Researcher: A valine sits at the end of a helix, just before a short loop, amid the charged and nonpolar side chains of our site. The target is RNA polymerase sigma factor 70 region 4 type 2 domain-containing protein, from Anaerovibrio lipolyticus.

Target sequence: MNDYVRLTKDYIKEMDLYEVHEKIIVARKKDLEESIKDVSTKIVKYEQNPGGSSELTTVEAETAKRLEWEKKLKQCDNELKTLRQHINRMKKCMEGLTQEEQEMLRLHYCVGATYDEMSDLMGWSSRTCKRRIHDIRDKVSLMLFGDKMKASYRFIEVDS

Starting binder, an 82-residue minibinder: MITAVELLEKRIEKQIEKVGELSALVSIAEEIIASMGDSDDDDNDEAKEALEMLMEAFERAMLKVLMLEKLLEEEKEEEAEE

Predicted structure:
Amino acid sequence: MNDYVRLTKDYIKEMDLYEVHEKIIVARKKDLEESIKDVSTKIVKYEQNPGGSSELTTVEAETAKRLEWEKKLKQCDNELKTLRQHINRMKKCMEGLTQEEQEMLRLHYCVGATYDEMSDLMGWSSRTCKRRIHDIRDKVSLMLFGDKMKASYRFIEVDS
Amino acid sequence: MITAVELLEKRIEKQIEKVGELSALVSIAEEIIASMGDSDDDDNDEAKEALEMLMEAFERAMLKVLMLEKLLEEEKEEEAEE
Repeated sequence: MNDYVRLTKDYIKEMDLYEVHEKIIVARKKDLEESIKDVSTKIVKYEQNPGGSSELTTVEAETAKRLEWEKKLKQCDNELKTLRQHINRMKKCMEGLTQEEQEMLRLHYCVGATYDEMSDLMGWSSRTCKRRIHDIRDKVSLMLFGDKMKASYRFIEVDS
Repeated sequence: MITAVELLEKRIEKQIEKVGELSALVSIAEEIIASMGDSDDDDNDEAKEALEMLMEAFERAMLKVLMLEKLLEEEKEEEAEE
């Protein structure tokens, strides 16, 4: 019934989290790449100078580490792809808003400011802050979901 | 009257407390799973699912602290320029 409103709120709440999460995964990916590079050098050295059965077991152990890290690297790439899709979609939505509108969404949905706190920050009444935030949210819903939302759906949801 | 910096500092303090609580719950859950020992039964699988949910909640809480700290730094820079 109000699925588009709820989805829009969830998207806005998480937009800044996705950006932070993306940076963390990029850093993790870099650490994995260095680990794989270091162990690959070590494996080449062992293969050039084998020292008996214990060295063969060491090569097998280091190869297993490399394979596990390569699996984790693939997982990082998959997560980054999904995160970047969300980040880019929200960036396009934000380009359709003024800087003031973006700040109002960030303060209310990302930071969790109440309408009374918004009133203190913006200098408007709490009622005006609520109305403006809902109008901006509805703009974002239209940008995210387009004309597939029925216009009458917006009139059924009363925001007083 | 609250300022944007004061709001963010208040929210960060609250979020750090939540991170601490979730970290403790994750540690407890890990100890419980370890104490269940060598059995692969349905109770063990349910406990591992609960741990996964707690770890996800912990990670999201950590991300929110980092996000709020980033917003606080940005807000302090804007105030200094004014």

How do they meet?

Modeller: Every structure and outcome here is a computer prediction, not a measurement. That valine, the target's Val111, touches Leu7 and Leu8 on the binder's first helix and Leu68 on its second. The second helix also lies along the target's Leu17, Val20 and His21.

Researcher: The first round changes the binder's Ile2 to Met and Leu71 to Val. What happens?

Modeller: It ranks worse. In the binder's opening loop, Met2 gives up isoleucine's packing against the target's Glu117 and Asp120, and Met1 loses Asp120 too. Val71, on the second helix, still meets the target's Arg106, so the loosened loop may be the cause.

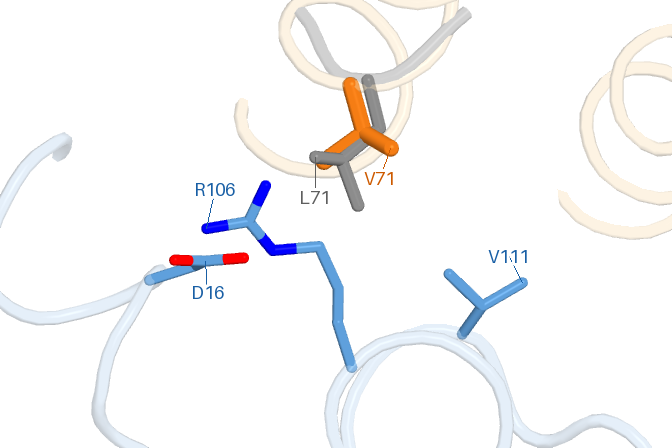
Leu71 to Val near the target's Asp16, Arg106 and Val111, with the old side chain gray, the new one orange and target residues blue. Only one of the repeated predictions is pictured each time, with dashes for its possible hydrogen bonds; some don't hold up in repeat predictions, and the text doesn't count them.

Researcher: Ile2 to Lys with Leu66 to Pro?

Modeller: That is expected to be a far weaker binder, with no reliable placement. Leu66 lies against the target's Val20, and proline there could break the second helix, though Lys2 may share the blame.

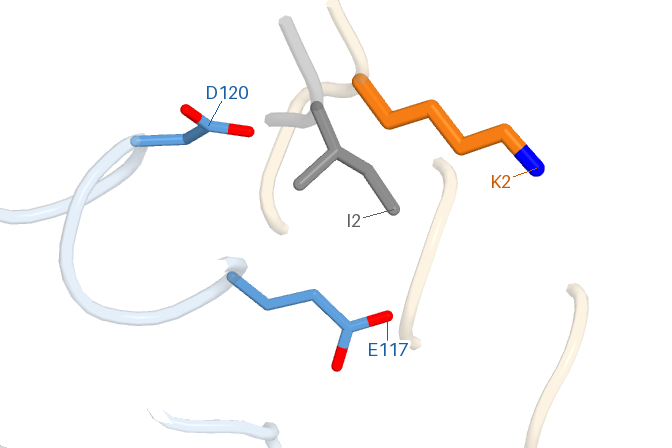
Ile2 to Lys, overlaid on the earlier pose, beside the target's Glu117 and Asp120.

Researcher: What about Met1 to Thr, Ile2 to Lys, Arg11 to His and Leu71 to Asp?

Modeller: The predicted effect is strongly negative, and the pose is uncertain. The binder's Arg11, on the first helix, hydrogen-bonds to the target's Gly112 backbone and forms a salt bridge with Glu117. Histidine is probably too short for both, but no substitution is tested alone.

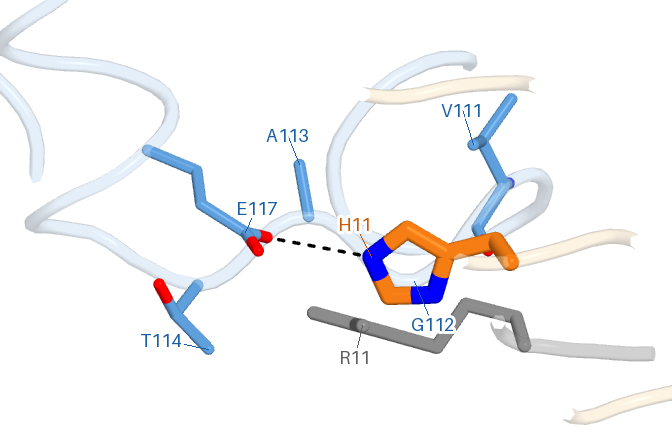
Arg11 to His beside the target's Val111, Gly112, Ala113, Thr114 and Glu117.

Researcher: Thr3 to Ile and Leu7 to Ala?

Modeller: The pair ranks far worse, without a dependable pose. The binder's Thr3 only grazes the target's Leu121, whereas Leu7 covers Val111, Ala113 and Glu117. Alanine would probably leave a gap there.

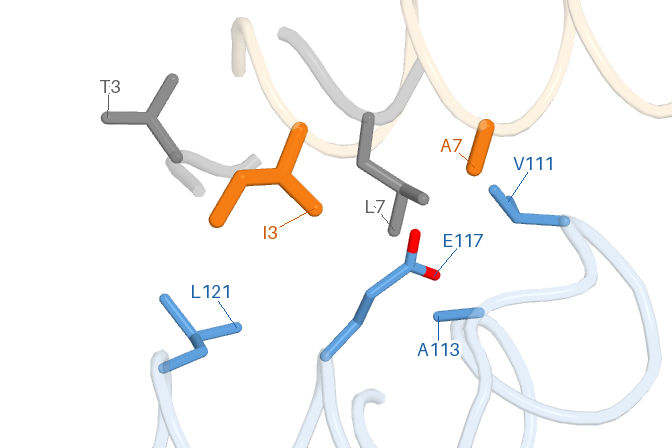
Leu7 to Ala and Thr3 to Ile near the target's Val111, Ala113, Glu117 and Leu121.

Researcher: Glu13 to Ala and Leu71 to Lys?

Modeller: These are predicted to improve binding, and the design becomes the incumbent. Lys71 trades packing on the target's Arg106 for packing on Asp16 and Val111, plus a salt bridge to Asp16. That plausibly outweighs the nearby positive charge of Arg106 and Leu66's lost contact with Val20. Binder position 13 makes no steady contact either way.

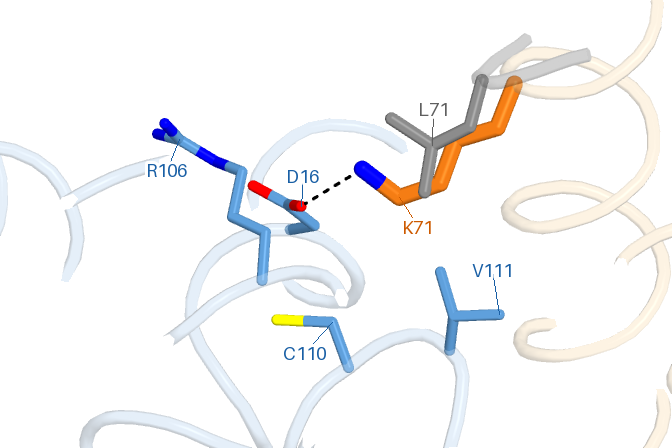
Leu71 to Lys among the target's Asp16, Arg106, Cys110 and Val111.

Researcher: On that incumbent, Leu8 to Phe and Leu63 to Val?

Modeller: The predicted effect is negative. Phe8 adds the target's Leu107 to Val111, and Val63 adds Leu17 and Val20 to His21. The binder's Glu59 also gains polar contacts with His21 and Arg28, and Leu66 regains Val20, while Leu7 loses Glu117. These mostly added contacts do not explain the drop.

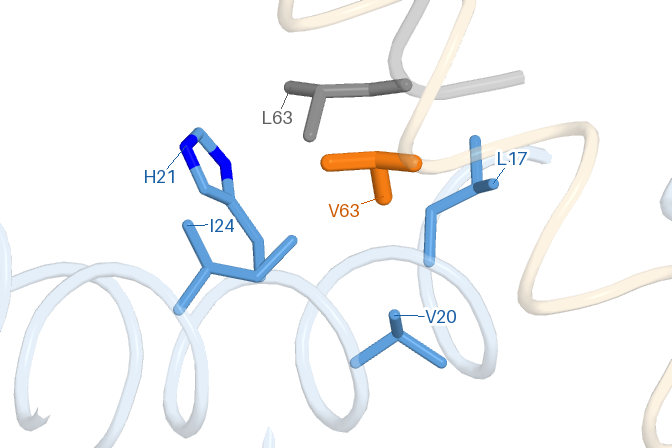
Leu63 to Val facing the target's Leu17, Val20, His21 and Ile24.

Researcher: And Ile2 to Leu with Leu63 to Val?

Modeller: It ranks far worse, and no trustworthy pose emerges. Both rounds with Val63 fall behind, perhaps because valine suits a helix less than leucine does, but each includes another substitution.

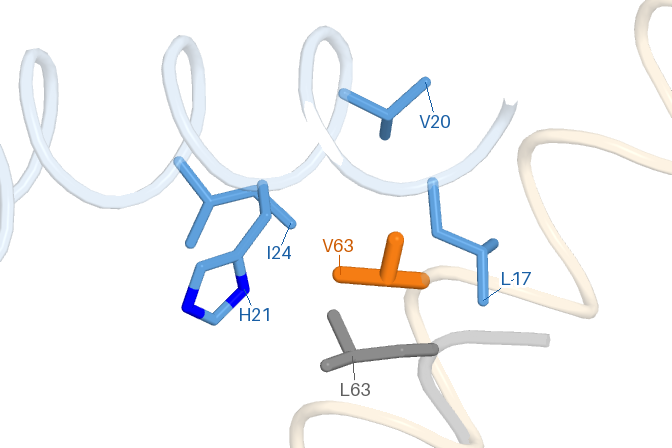
Leu63 to Val near the target's Leu17, Val20, His21 and Ile24.

Researcher: Thr3 to Ser, Arg60 to Phe, Leu66 to Phe and Leu68 to Gln?

Modeller: They are predicted to impair binding severely, leaving the placement unclear. Phenylalanine cannot keep Arg60's salt bridge to the target's Glu14, and glutamine puts a polar group where Leu68 meets Val111. Either could contribute.

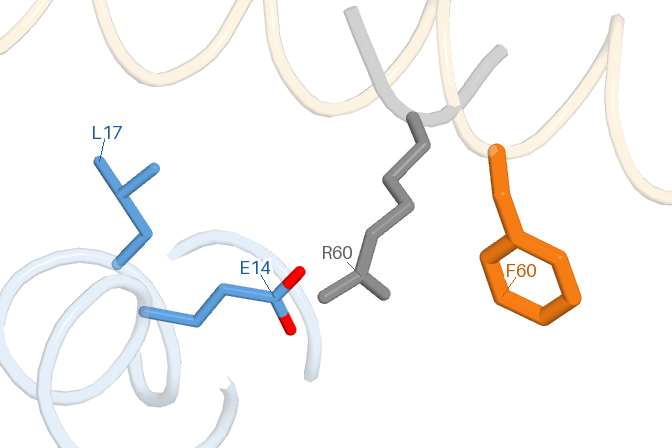
Arg60 to Phe beside the target's Glu14 and Leu17.

Researcher: How do Arg60 to His and Lys70 to Glu fare?

Modeller: This design ranks better and takes over as incumbent. On the second helix, His60 replaces the salt bridge with a hydrogen bond to the target's Glu14 and packs against Glu14 and Leu17. Glu70 turns a like-charge encounter with the target's Lys23 into a salt bridge. Both plausibly help, although Ile2 loses its packing on Asp120.

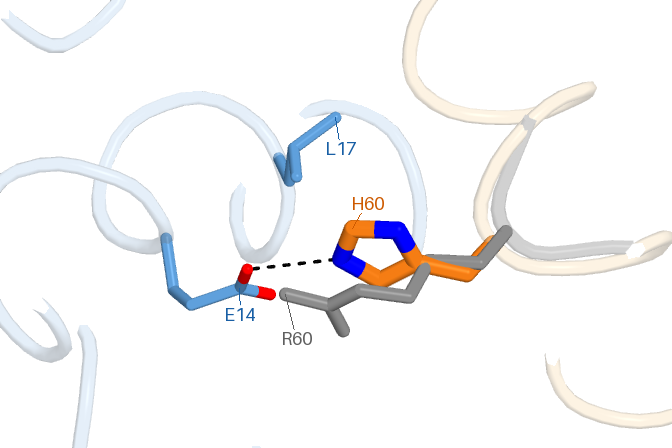
Arg60 to His beside the target's Glu14 and Leu17.

Researcher: Ala4 to Lys, Leu8 to Phe, Leu66 to Ile and Glu77 to Ala?

Modeller: The result is expected to be a stronger binder, and all these substitutions carry forward. On the first helix, Lys4 bridges to the target's Glu103, where alanine merely brushed Leu121, and Phe8 spans Leu107 and Val111. Ile66 settles against Val20, while position 77 stays out of steady contact. Ile2 gains Leu121 and Leu7 loses Glu117. The credit cannot be divided, and Phe8 also appeared in a losing round.

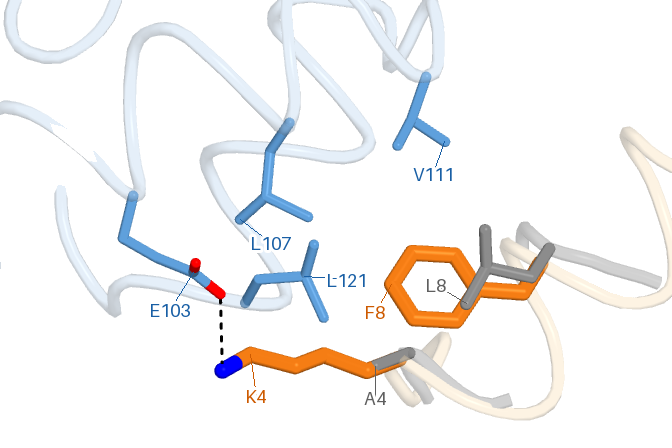
Leu8 to Phe and Ala4 to Lys near the target's Glu103, Leu107, Val111 and Leu121.

Researcher: Lys4 to Met and Phe8 to Met?

Modeller: That ranks worse. Met4 touches the target's Leu107 and Leu121 but forfeits the Glu103 salt bridge, and Met8 keeps only Val111. Leu7 regains Glu117, but Ile2 loses Leu121 and Lys71 loses Val111. A charge and a ring seem to suit this patch better than flexible nonpolar chains.

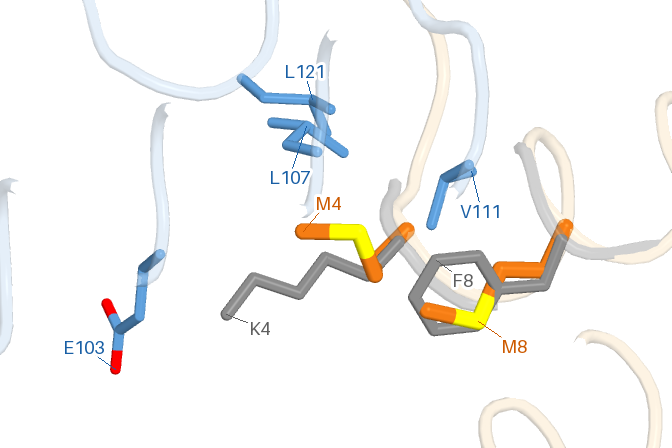
Lys4 to Met and Phe8 to Met near the target's Glu103, Leu107, Val111 and Leu121.

Researcher: Lys10 to Tyr, Glu59 to Ile, Ile66 to Ser and Met67 to Ser?

Modeller: The predicted effect is heavily negative, with no credible pose. The binder's Met67 nestles among the target's Asp16, Leu17, Val20 and Cys110, with Ile66 also on Val20. Small polar serines probably cannot fill that space. Tyrosine also removes the charge that pairs Lys10 with the target's Glu117.

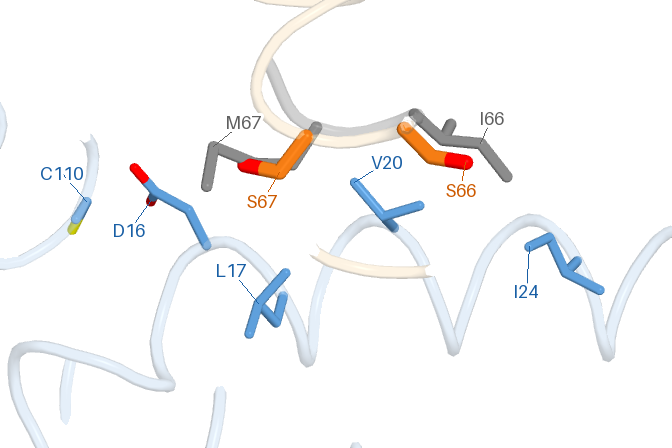
Met67 to Ser and Ile66 to Ser, overlaid on the earlier pose, near the target's Asp16, Leu17, Val20, Ile24 and Cys110.

Researcher: Ile2 to Leu and Glu9 to Lys?

Modeller: The ranking is essentially unchanged, so the incumbent stays. Leu2 keeps the target's Glu117 and Leu121 but loses Asp120, and binder position 9 has no steady contact. Leucine looks tolerable here, which casts more suspicion on Val63 in their earlier pairing.

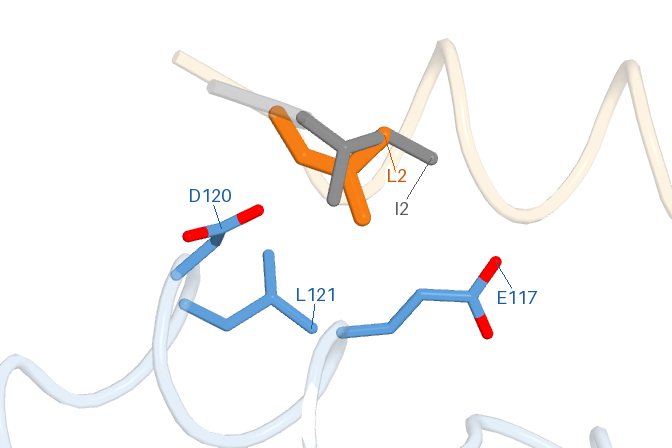
Ile2 to Leu beside the target's Glu117, Asp120 and Leu121.

Researcher: Thr3 to Asn, Arg11 to Tyr, Leu63 to Met and Leu68 to Gly?

Modeller: It ranks far worse and cannot be placed with confidence. Tyrosine lacks Arg11's charge for the target's Glu117, while glycine removes the side chain facing Val111 and may loosen the helix.

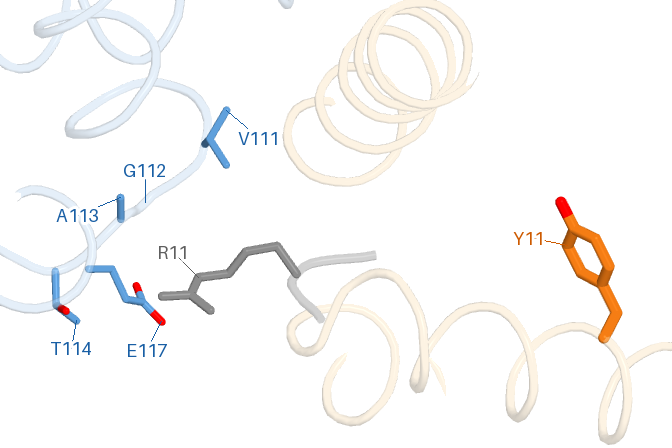
Arg11 to Tyr, overlaid on the earlier pose, beside the target's Val111, Gly112, Ala113, Thr114 and Glu117.

Researcher: Arg11 to Ser, Leu63 to Phe, Leu68 to Phe and Glu70 to Gln?

Modeller: They are predicted to impair binding sharply. Ser11 hydrogen-bonds to the target's Val111 backbone but loses Gly112 and Glu117, and Gln70 drops the Lys23 salt bridge. Phe63 adds Leu17 and Ile24, and Phe68 adds Cys110, yet Phe8 loses Leu107 and Lys71 loses Val111. The extra bulk apparently cannot replace the charge pairs.

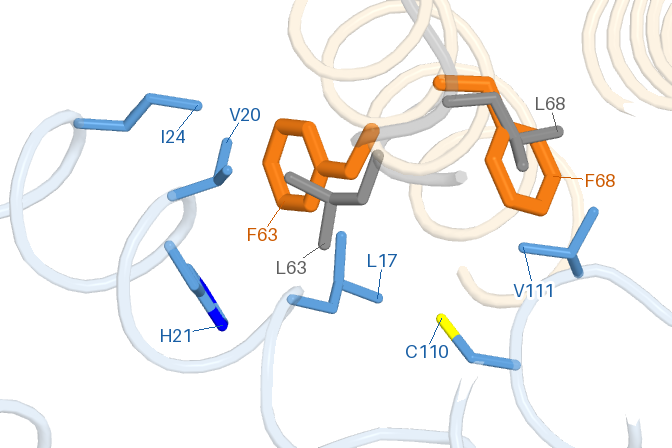
Leu63 to Phe and Leu68 to Phe near the target's Leu17, Val20, His21, Ile24, Cys110 and Val111.

Researcher: Which design comes out best?

Modeller: The incumbent carrying Lys4, Phe8, Ala13, His60, Ile66, Glu70, Lys71 and Ala77. It ranks far better than the start, with a confidently predicted interface.

Final sequence: MITKVELFEKRIAKQIEKVGELSALVSIAEEIIASMGDSDDDDNDEAKEALEMLMEAFEHAMLKVIMLEEKLEEEKAEEAEE

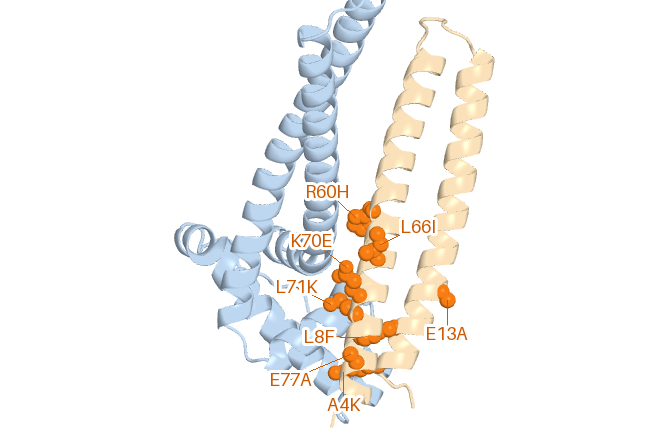
The whole final complex, target pale blue and binder pale orange, with side chains that differ from the start as orange spheres.

Researcher: So what does this target want?

Modeller: The predictions favor a nonpolar center: the binder's Leu7, Phe8 and Leu68 around the target's Val111, Met67 between Leu17, Val20 and Cys110, Ile66 on Val20, and Leu63 on His21. Isoleucine or leucine suits binder position 2.

Around that center they favor matched polar partners, binder first: Lys4 with Glu103, Lys10 and Arg11 with Glu117, His60 with Glu14, Glu70 with Lys23, and Lys71 with Asp16.

They disfavor replacing Arg11, valine at 63, small or polar residues in the center, and proline or glycine in the second helix. Since substitutions always come in groups, each preference remains an inference.